# Tuning a nanobody against ribosomal protein L18e

The binder covers a surface made of two helical stretches, several short strands and the loops between them, with charged, polar and nonpolar side chains close together. This surface belongs to the 50S ribosomal protein L18e of a Nitrososphaeria archaeon, and the binder is a 118-residue nanobody (VHH).

Target sequence: MQSGVRKMRRKMEKYRHLIRTVSRLSKEENFWEVIANNLQTPRRRRRVVNLYELNRLTSPNDRVIVLGKLLGTGVLKHPLTIVAFDFSSKSYQKVKSIGGTPIFLEDFIKTKPSISGFKIIG

Starting nanobody: QVQLVESGGGLVQAGGSLRLSCAASGSTFSIDTMGWYRQAPGKERELVAAISIEVGGTYYADSVKGRFTISRDNAKNTVYLQMNSLKPEDTAVYYCAADLKYTAKRYWGQGTQVTVSS

All structures and binding effects here come from computer modelling, not from measurement. Residues are numbered sequentially along each chain, without an antibody numbering scheme. Each trial makes substitutions in the nanobody and is compared with the reference, the best design so far.

## CDR1 and CDR2

Trial 1. Could you tell me whether D32E, in CDR1, improves this binder's affinity for the target?

Result: Yes, predicted affinity improves greatly. The binder's D32 forms a salt bridge with target K96, and touches and hydrogen-bonds to target T101. E32 gives up the hydrogen bond but keeps the rest and also lies against K96. Its extra methylene probably lets it meet the lysine more comfortably, even though the binder's T33 loses a hydrogen bond to target T101 and its A104 leaves target F118. D32E enters the reference.

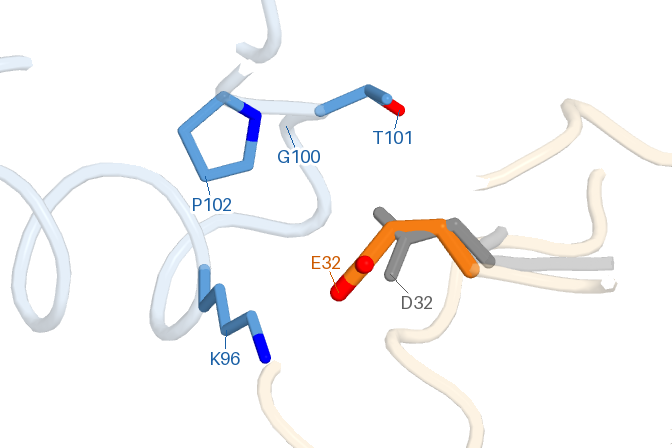
D32E beside target K96, G100, T101 and P102, with the old side chain gray, the new one orange and target residues blue. Here and below, any dashes link polar atoms that lie close in one sampled model; some don't hold up in repeat predictions, and the text doesn't count them.

Trial 2. Is binding diminished in the Y59Q variant, altered in CDR2?

Result: Yes, predicted binding is sharply diminished. The binder's Y59 rests on target loop residues P60, H78 and P79, whereas the glutamine variant cannot be placed reliably. Proline and histidine rings pair well with an aromatic face, which glutamine lacks. The reference keeps Y59.

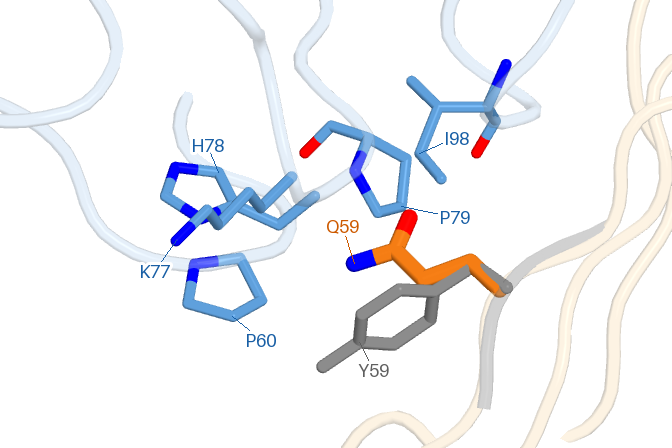
Y59Q laid onto the earlier design's pose, near target P60, H78 and P79.

Trial 3. Is the variant with E32T in CDR1 and G57N in CDR2 a weaker or stronger partner?

Result: Much weaker, the model suggests, and its position is uncertain. Threonine cannot reproduce the salt bridge to target K96, and asparagine adds bulk where the binder's G57 just grazes target S97 and G99. Either could be responsible, and neither is kept.

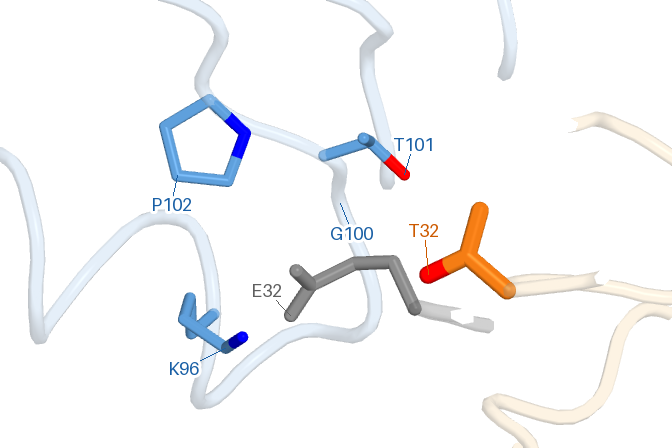
E32T beside target K96, T101 and P102.

## CDR3 and CDR1

Trial 4. Would K101P and A104P, both in CDR3, improve affinity?

Result: No, computed affinity drops steeply, and no dependable binding position emerges. The binder's K101 has no stable target contact, but the backbone of its A104 hydrogen-bonds to target R63. Two prolines may force the loop out of the shape that bond needs. The reference stands.

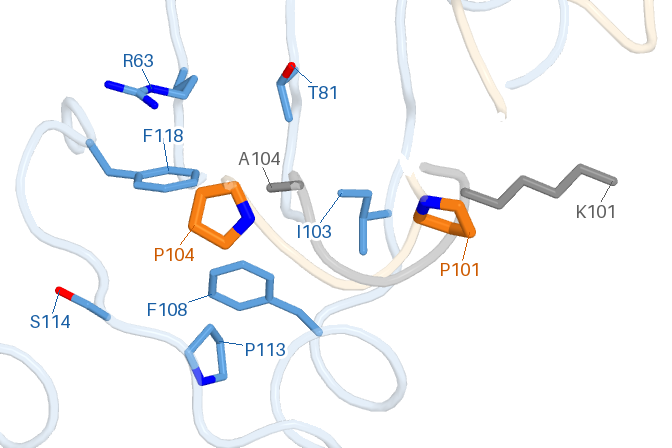
A104P and K101P with target R63, T81, I103 and F118.

Trial 5. Is binding diminished by T33K in CDR1 together with K101G in CDR3?

Result: Yes, modelled binding is greatly diminished. The binder's T33 touches target G99 and hydrogen-bonds to its backbone; the longer K33 instead bonds to target N61 and T81. The binder's G101 only brushes target T101 and I103. Other contacts shift too: binder E32 stops packing against target K96, and framework L47 trades target P79 for P60. The new bonds may come at the price of a poorer overall fit, and the pair is dropped.

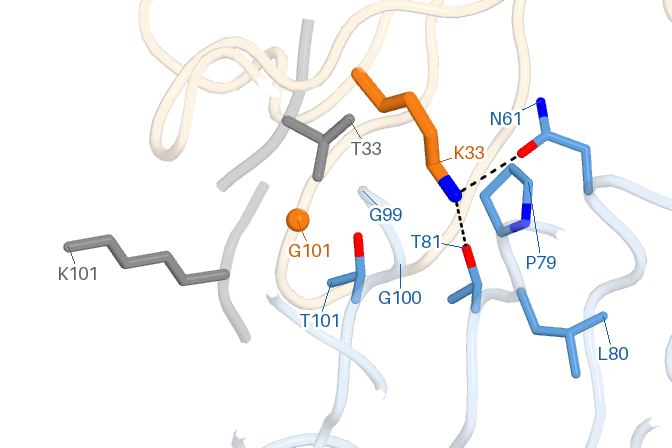
T33K and K101G with target N61, T81, G99 and T101.

Trial 6. Do Y102N and A104M, in CDR3, make a weaker or stronger partner?

Result: Far weaker, by prediction, with no trustworthy placement. Asparagine shrinks the side chain that lies against target D107, while methionine enlarges the residue whose backbone meets target R63. Lost packing and crowding are both plausible, and neither substitution stays.

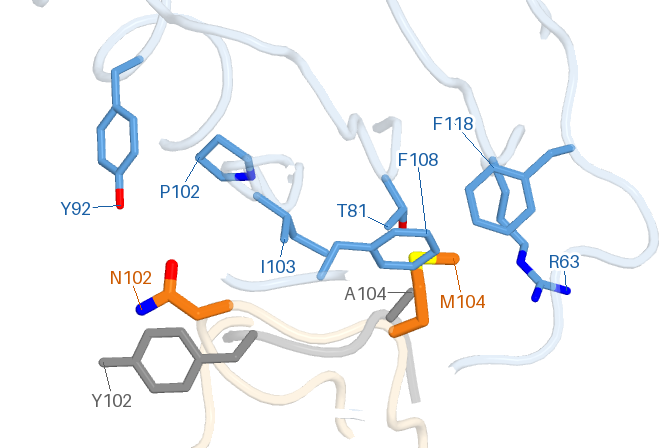
A104M and Y102N with target R63, I103 and F108.

Trial 7. Can you say whether E32Y, in CDR1, improves affinity?

Result: No, predicted affinity drops a long way. Tyrosine still touches target K96 and T101 and adds P102, but the salt bridge is gone, and the binder's T33 slips off target G99. This single substitution suggests that charge matters more here than extra contact area. E32 remains.

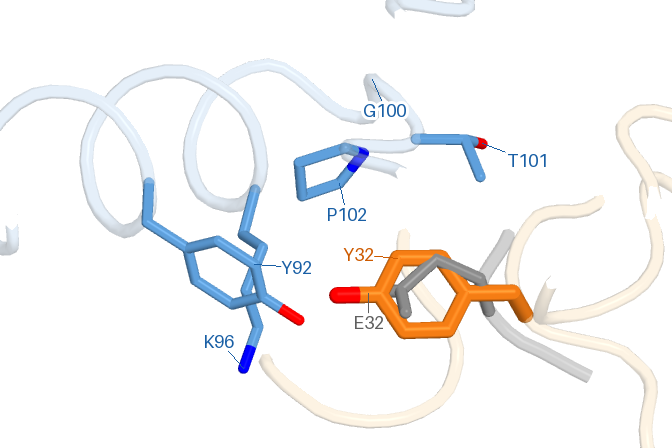
E32Y beside target K96, T101 and P102.

Trial 8. Is binding diminished with L100V and Y102D in CDR3?

Result: Yes, computed binding is severely diminished, and the model cannot settle on a complex. The binder's L100 hardly reaches target T101, while its Y102 lies against target D107. An aspartate there could bring like charges together, though the valine's effect is not separated out. The reference is unchanged.

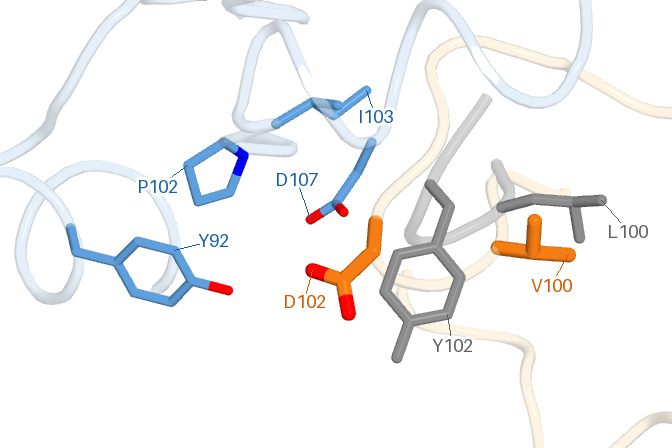
Y102D and L100V with target P102, I103 and D107.

## Around target K96, T101 and T111

Trial 9. Is the variant with S52D in CDR2 and T103W in CDR3 a weaker or stronger partner?

Result: Much weaker, it appears from the model, which finds no convincing pose. The binder's S52 skims target K96 and G99, and its T103 sits against target T111. Tryptophan may be too large for that spot, or aspartate may sit poorly near backbone carbonyls. Both are set aside.

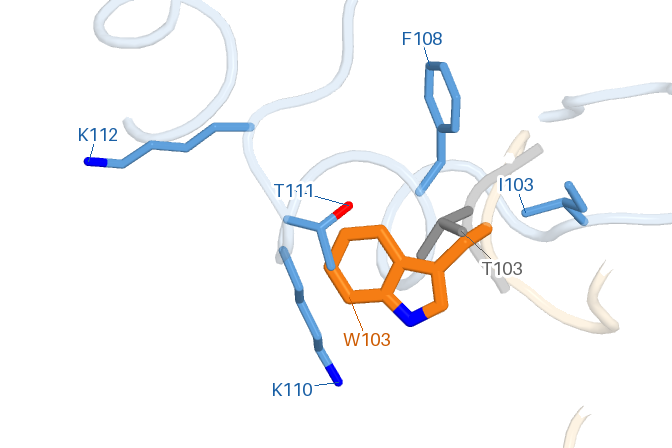
T103W laid onto the earlier design's pose, near target F108, K110 and T111.

Trial 10. Would S52N and T103S, in CDR2 and CDR3, improve affinity?

Result: Yes, predicted affinity improves. Where serine made only glancing contact, the binder's N52 presses against target K96 and G99 and hydrogen-bonds to the backbone of target G100, a natural role for an amide. The binder's S103 still touches target T111, although its E32 and T33 lose packing on target K96 and G99 respectively. The visible gains are at position 52, but the credit belongs to the pair, and both join the reference.

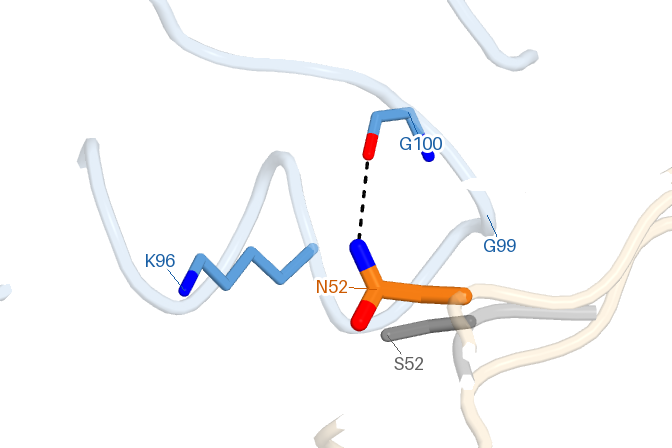
S52N beside target K96, G99 and G100.

Trial 11. Is binding diminished by V55Q and G57T in CDR2?

Result: Yes, modelled binding falls heavily, and the arrangement becomes uncertain. The binder's V55 leans on target K96, and its G57 lightly touches the target stretch from K96 to G99. Glutamine replaces a compact nonpolar group, while threonine may crowd a close approach. Neither is retained.

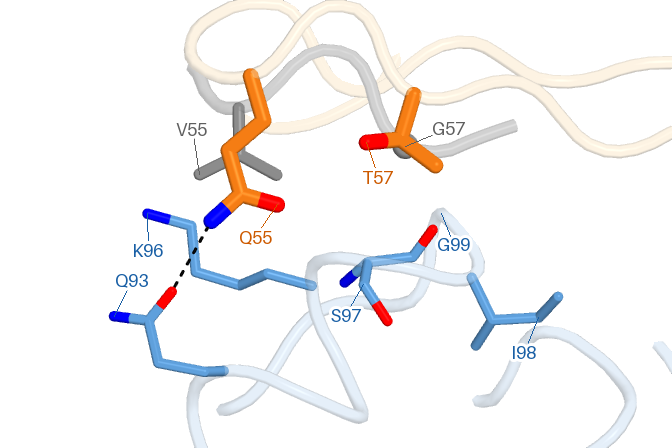
G57T and V55Q with target K96, S97, I98 and G99.

Trial 12. Do T33L in CDR1 and A104I in CDR3 make a weaker or stronger partner?

Result: Far weaker, the prediction says, with no reliable structure for the complex. In the current reference, the binder's T33 hydrogen-bonds to target T101, which a leucine side chain cannot do. Isoleucine adds branching at the backbone contact with target R63. Either could hurt, and the reference holds.

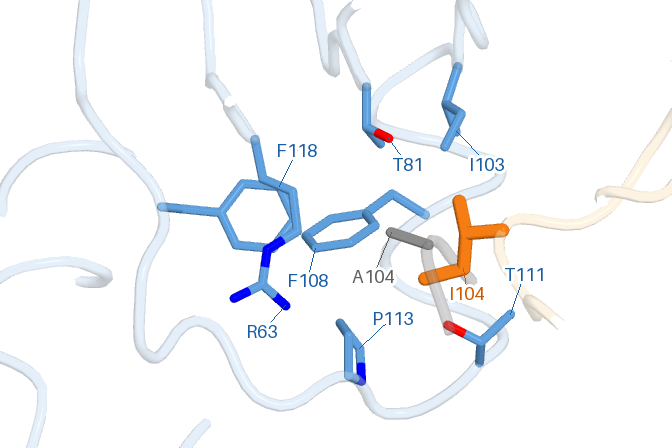
A104I with target R63, I103, F108 and F118.

Trial 13. Could you tell me whether V55T, in CDR2, improves affinity?

Result: No, computed affinity drops sharply. Threonine keeps valine's contact with target K96 and even adds a hydrogen bond to its backbone, so the contacts do not explain the loss. Perhaps a nonpolar group better suits the lysine's hydrocarbon stem. V55 stays.

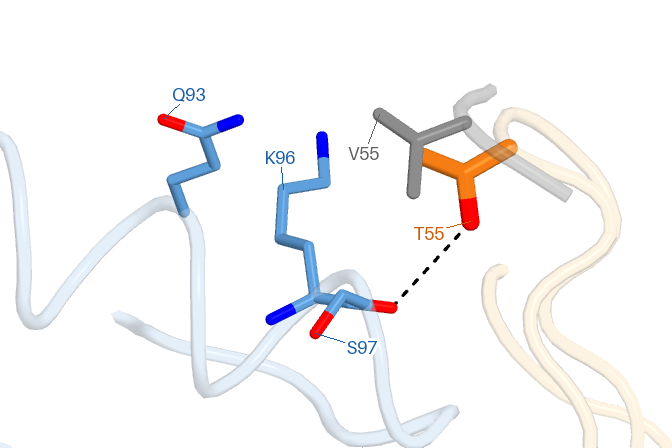
V55T beside target Q93, K96 and S97.

Trial 14. Is binding diminished with T33I in CDR1 and Y102Q in CDR3?

Result: Yes, predicted binding is greatly diminished, and the pose is doubtful. Isoleucine removes the hydroxyl available to target T101, and glutamine replaces the ring against target D107 with a flexible polar chain. The two effects cannot be separated, and both substitutions are dropped.

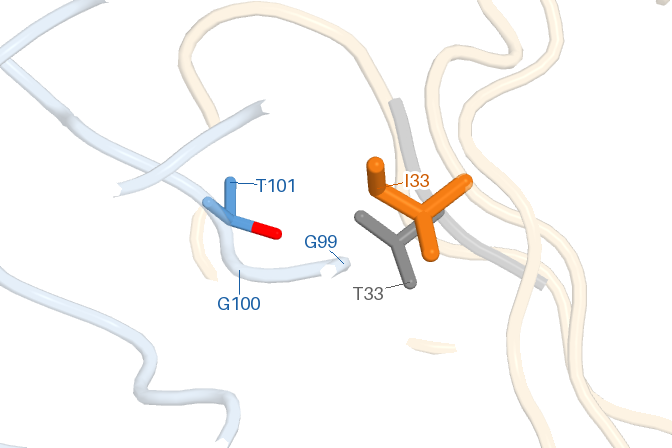
T33I beside target G99, G100 and T101.

## Around target R63 and D107

Trial 15. Is the variant with Y102L and A104G in CDR3 a weaker or stronger partner?

Result: Stronger, according to the model. The binder's L102 takes over the contact with target D107, its G104 keeps the backbone hydrogen bond to target R63, and its T33 gains packing on target T101. With contacts so similar, the cause is unclear; smaller side chains may let the loop settle better. Both enter the reference.

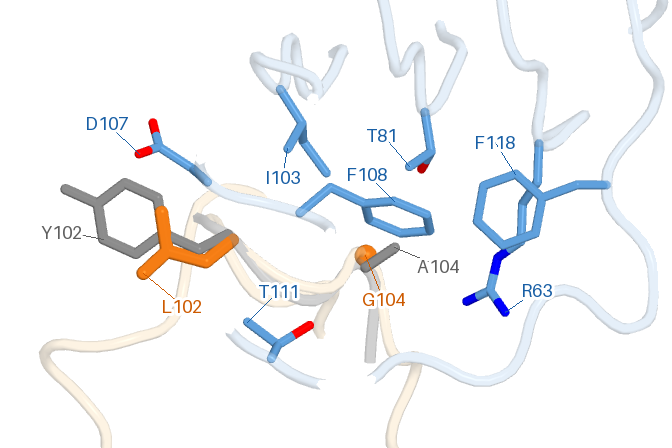
Y102L and A104G with target R63, D107, F108 and T111.

Trial 16. Would K105E, in CDR3, improve affinity?

Result: No, predicted affinity is about steady. The binder's K105 only brushes target R63, and glutamate makes no lasting contact despite its complementary charge. Added packing by binder L47 on target P60 and binder R106 on target N61 brings no clear benefit. The reference keeps K105.

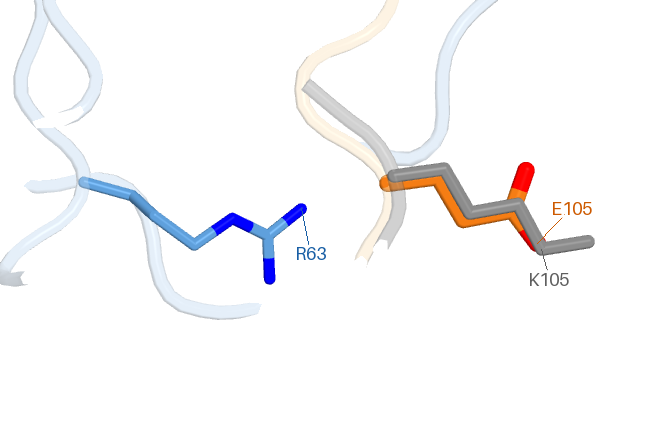
K105E near target R63.

Trial 17. Is binding diminished by T33S in CDR1 with K105E in CDR3?

Result: No, modelled binding is essentially undiminished. The binder's S33 loses threonine's packing on target G100 and T101 but keeps the hydrogen bond to T101, while its E105 just grazes target R63. Since K105E alone changes little, the hydroxyl at position 33 seems to matter more than the methyl. The reference is unchanged.

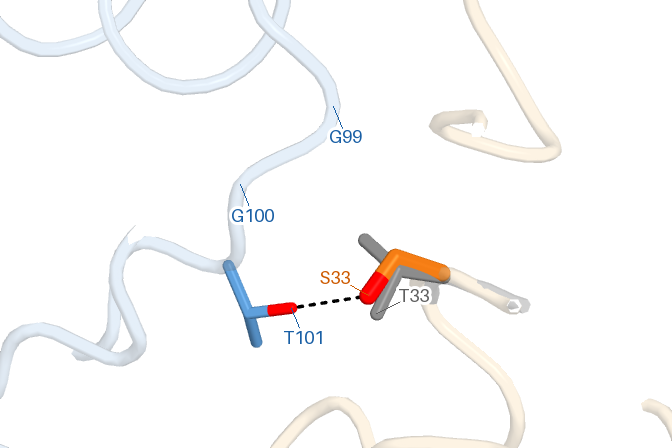
T33S beside target G99, G100 and T101.

## What this target wants

The best design is that of trial 15, carrying D32E, S52N, Y102L, T103S and A104G. Its interface is confidently modelled, and it is predicted to bind far better than the starting nanobody.

Final nanobody: QVQLVESGGGLVQAGGSLRLSCAASGSTFSIETMGWYRQAPGKERELVAAINIEVGGTYYADSVKGRFTISRDNAKNTVYLQMNSLKPEDTAVYYCAADLKLSGKRYWGQGTQVTVSS

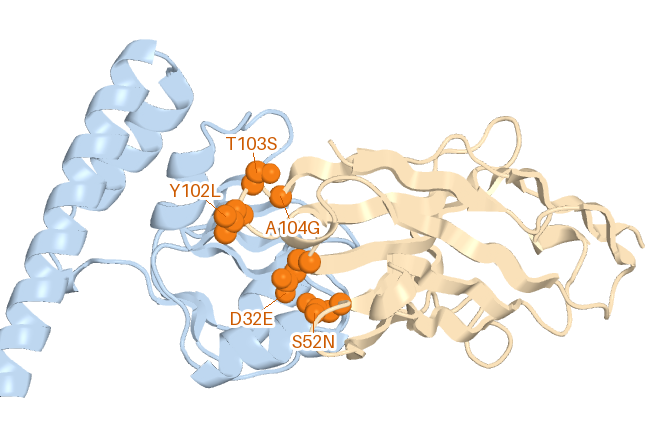
The whole final complex, with the target pale blue, the binder pale orange and the side chains that differ from the start as orange spheres.

The predictions favor surrounding target K96 with acidic and close-fitting side chains: salt bridges from binder E32 and E54, nonpolar contact from V55, and packing from N52, which also bonds to the target's G100 backbone. They favor a small hydroxyl residue at binder position 33, facing target T101, and an aromatic ring at 59, against the target's P60 and K77–P79 loops. Binder framework residues Y37 and L47 touch target N61, while binder D99 hydrogen-bonds to target T81, though none of these is varied.

In CDR3, the predictions favor leucine at 102 against target D107, serine at 103 against target T111, and glycine at 104 with its backbone bonded to target R63. Position 105 tolerates either lysine or glutamate.

The clearest changes to avoid, on these predictions, are tyrosine at binder position 32, threonine at 55 and glutamine at 59. Larger residues at 33, 57, 103 or 104, prolines in CDR3, and asparagine, aspartate or glutamine at 102 also fare poorly, but appear only in paired substitutions, so those warnings are less certain.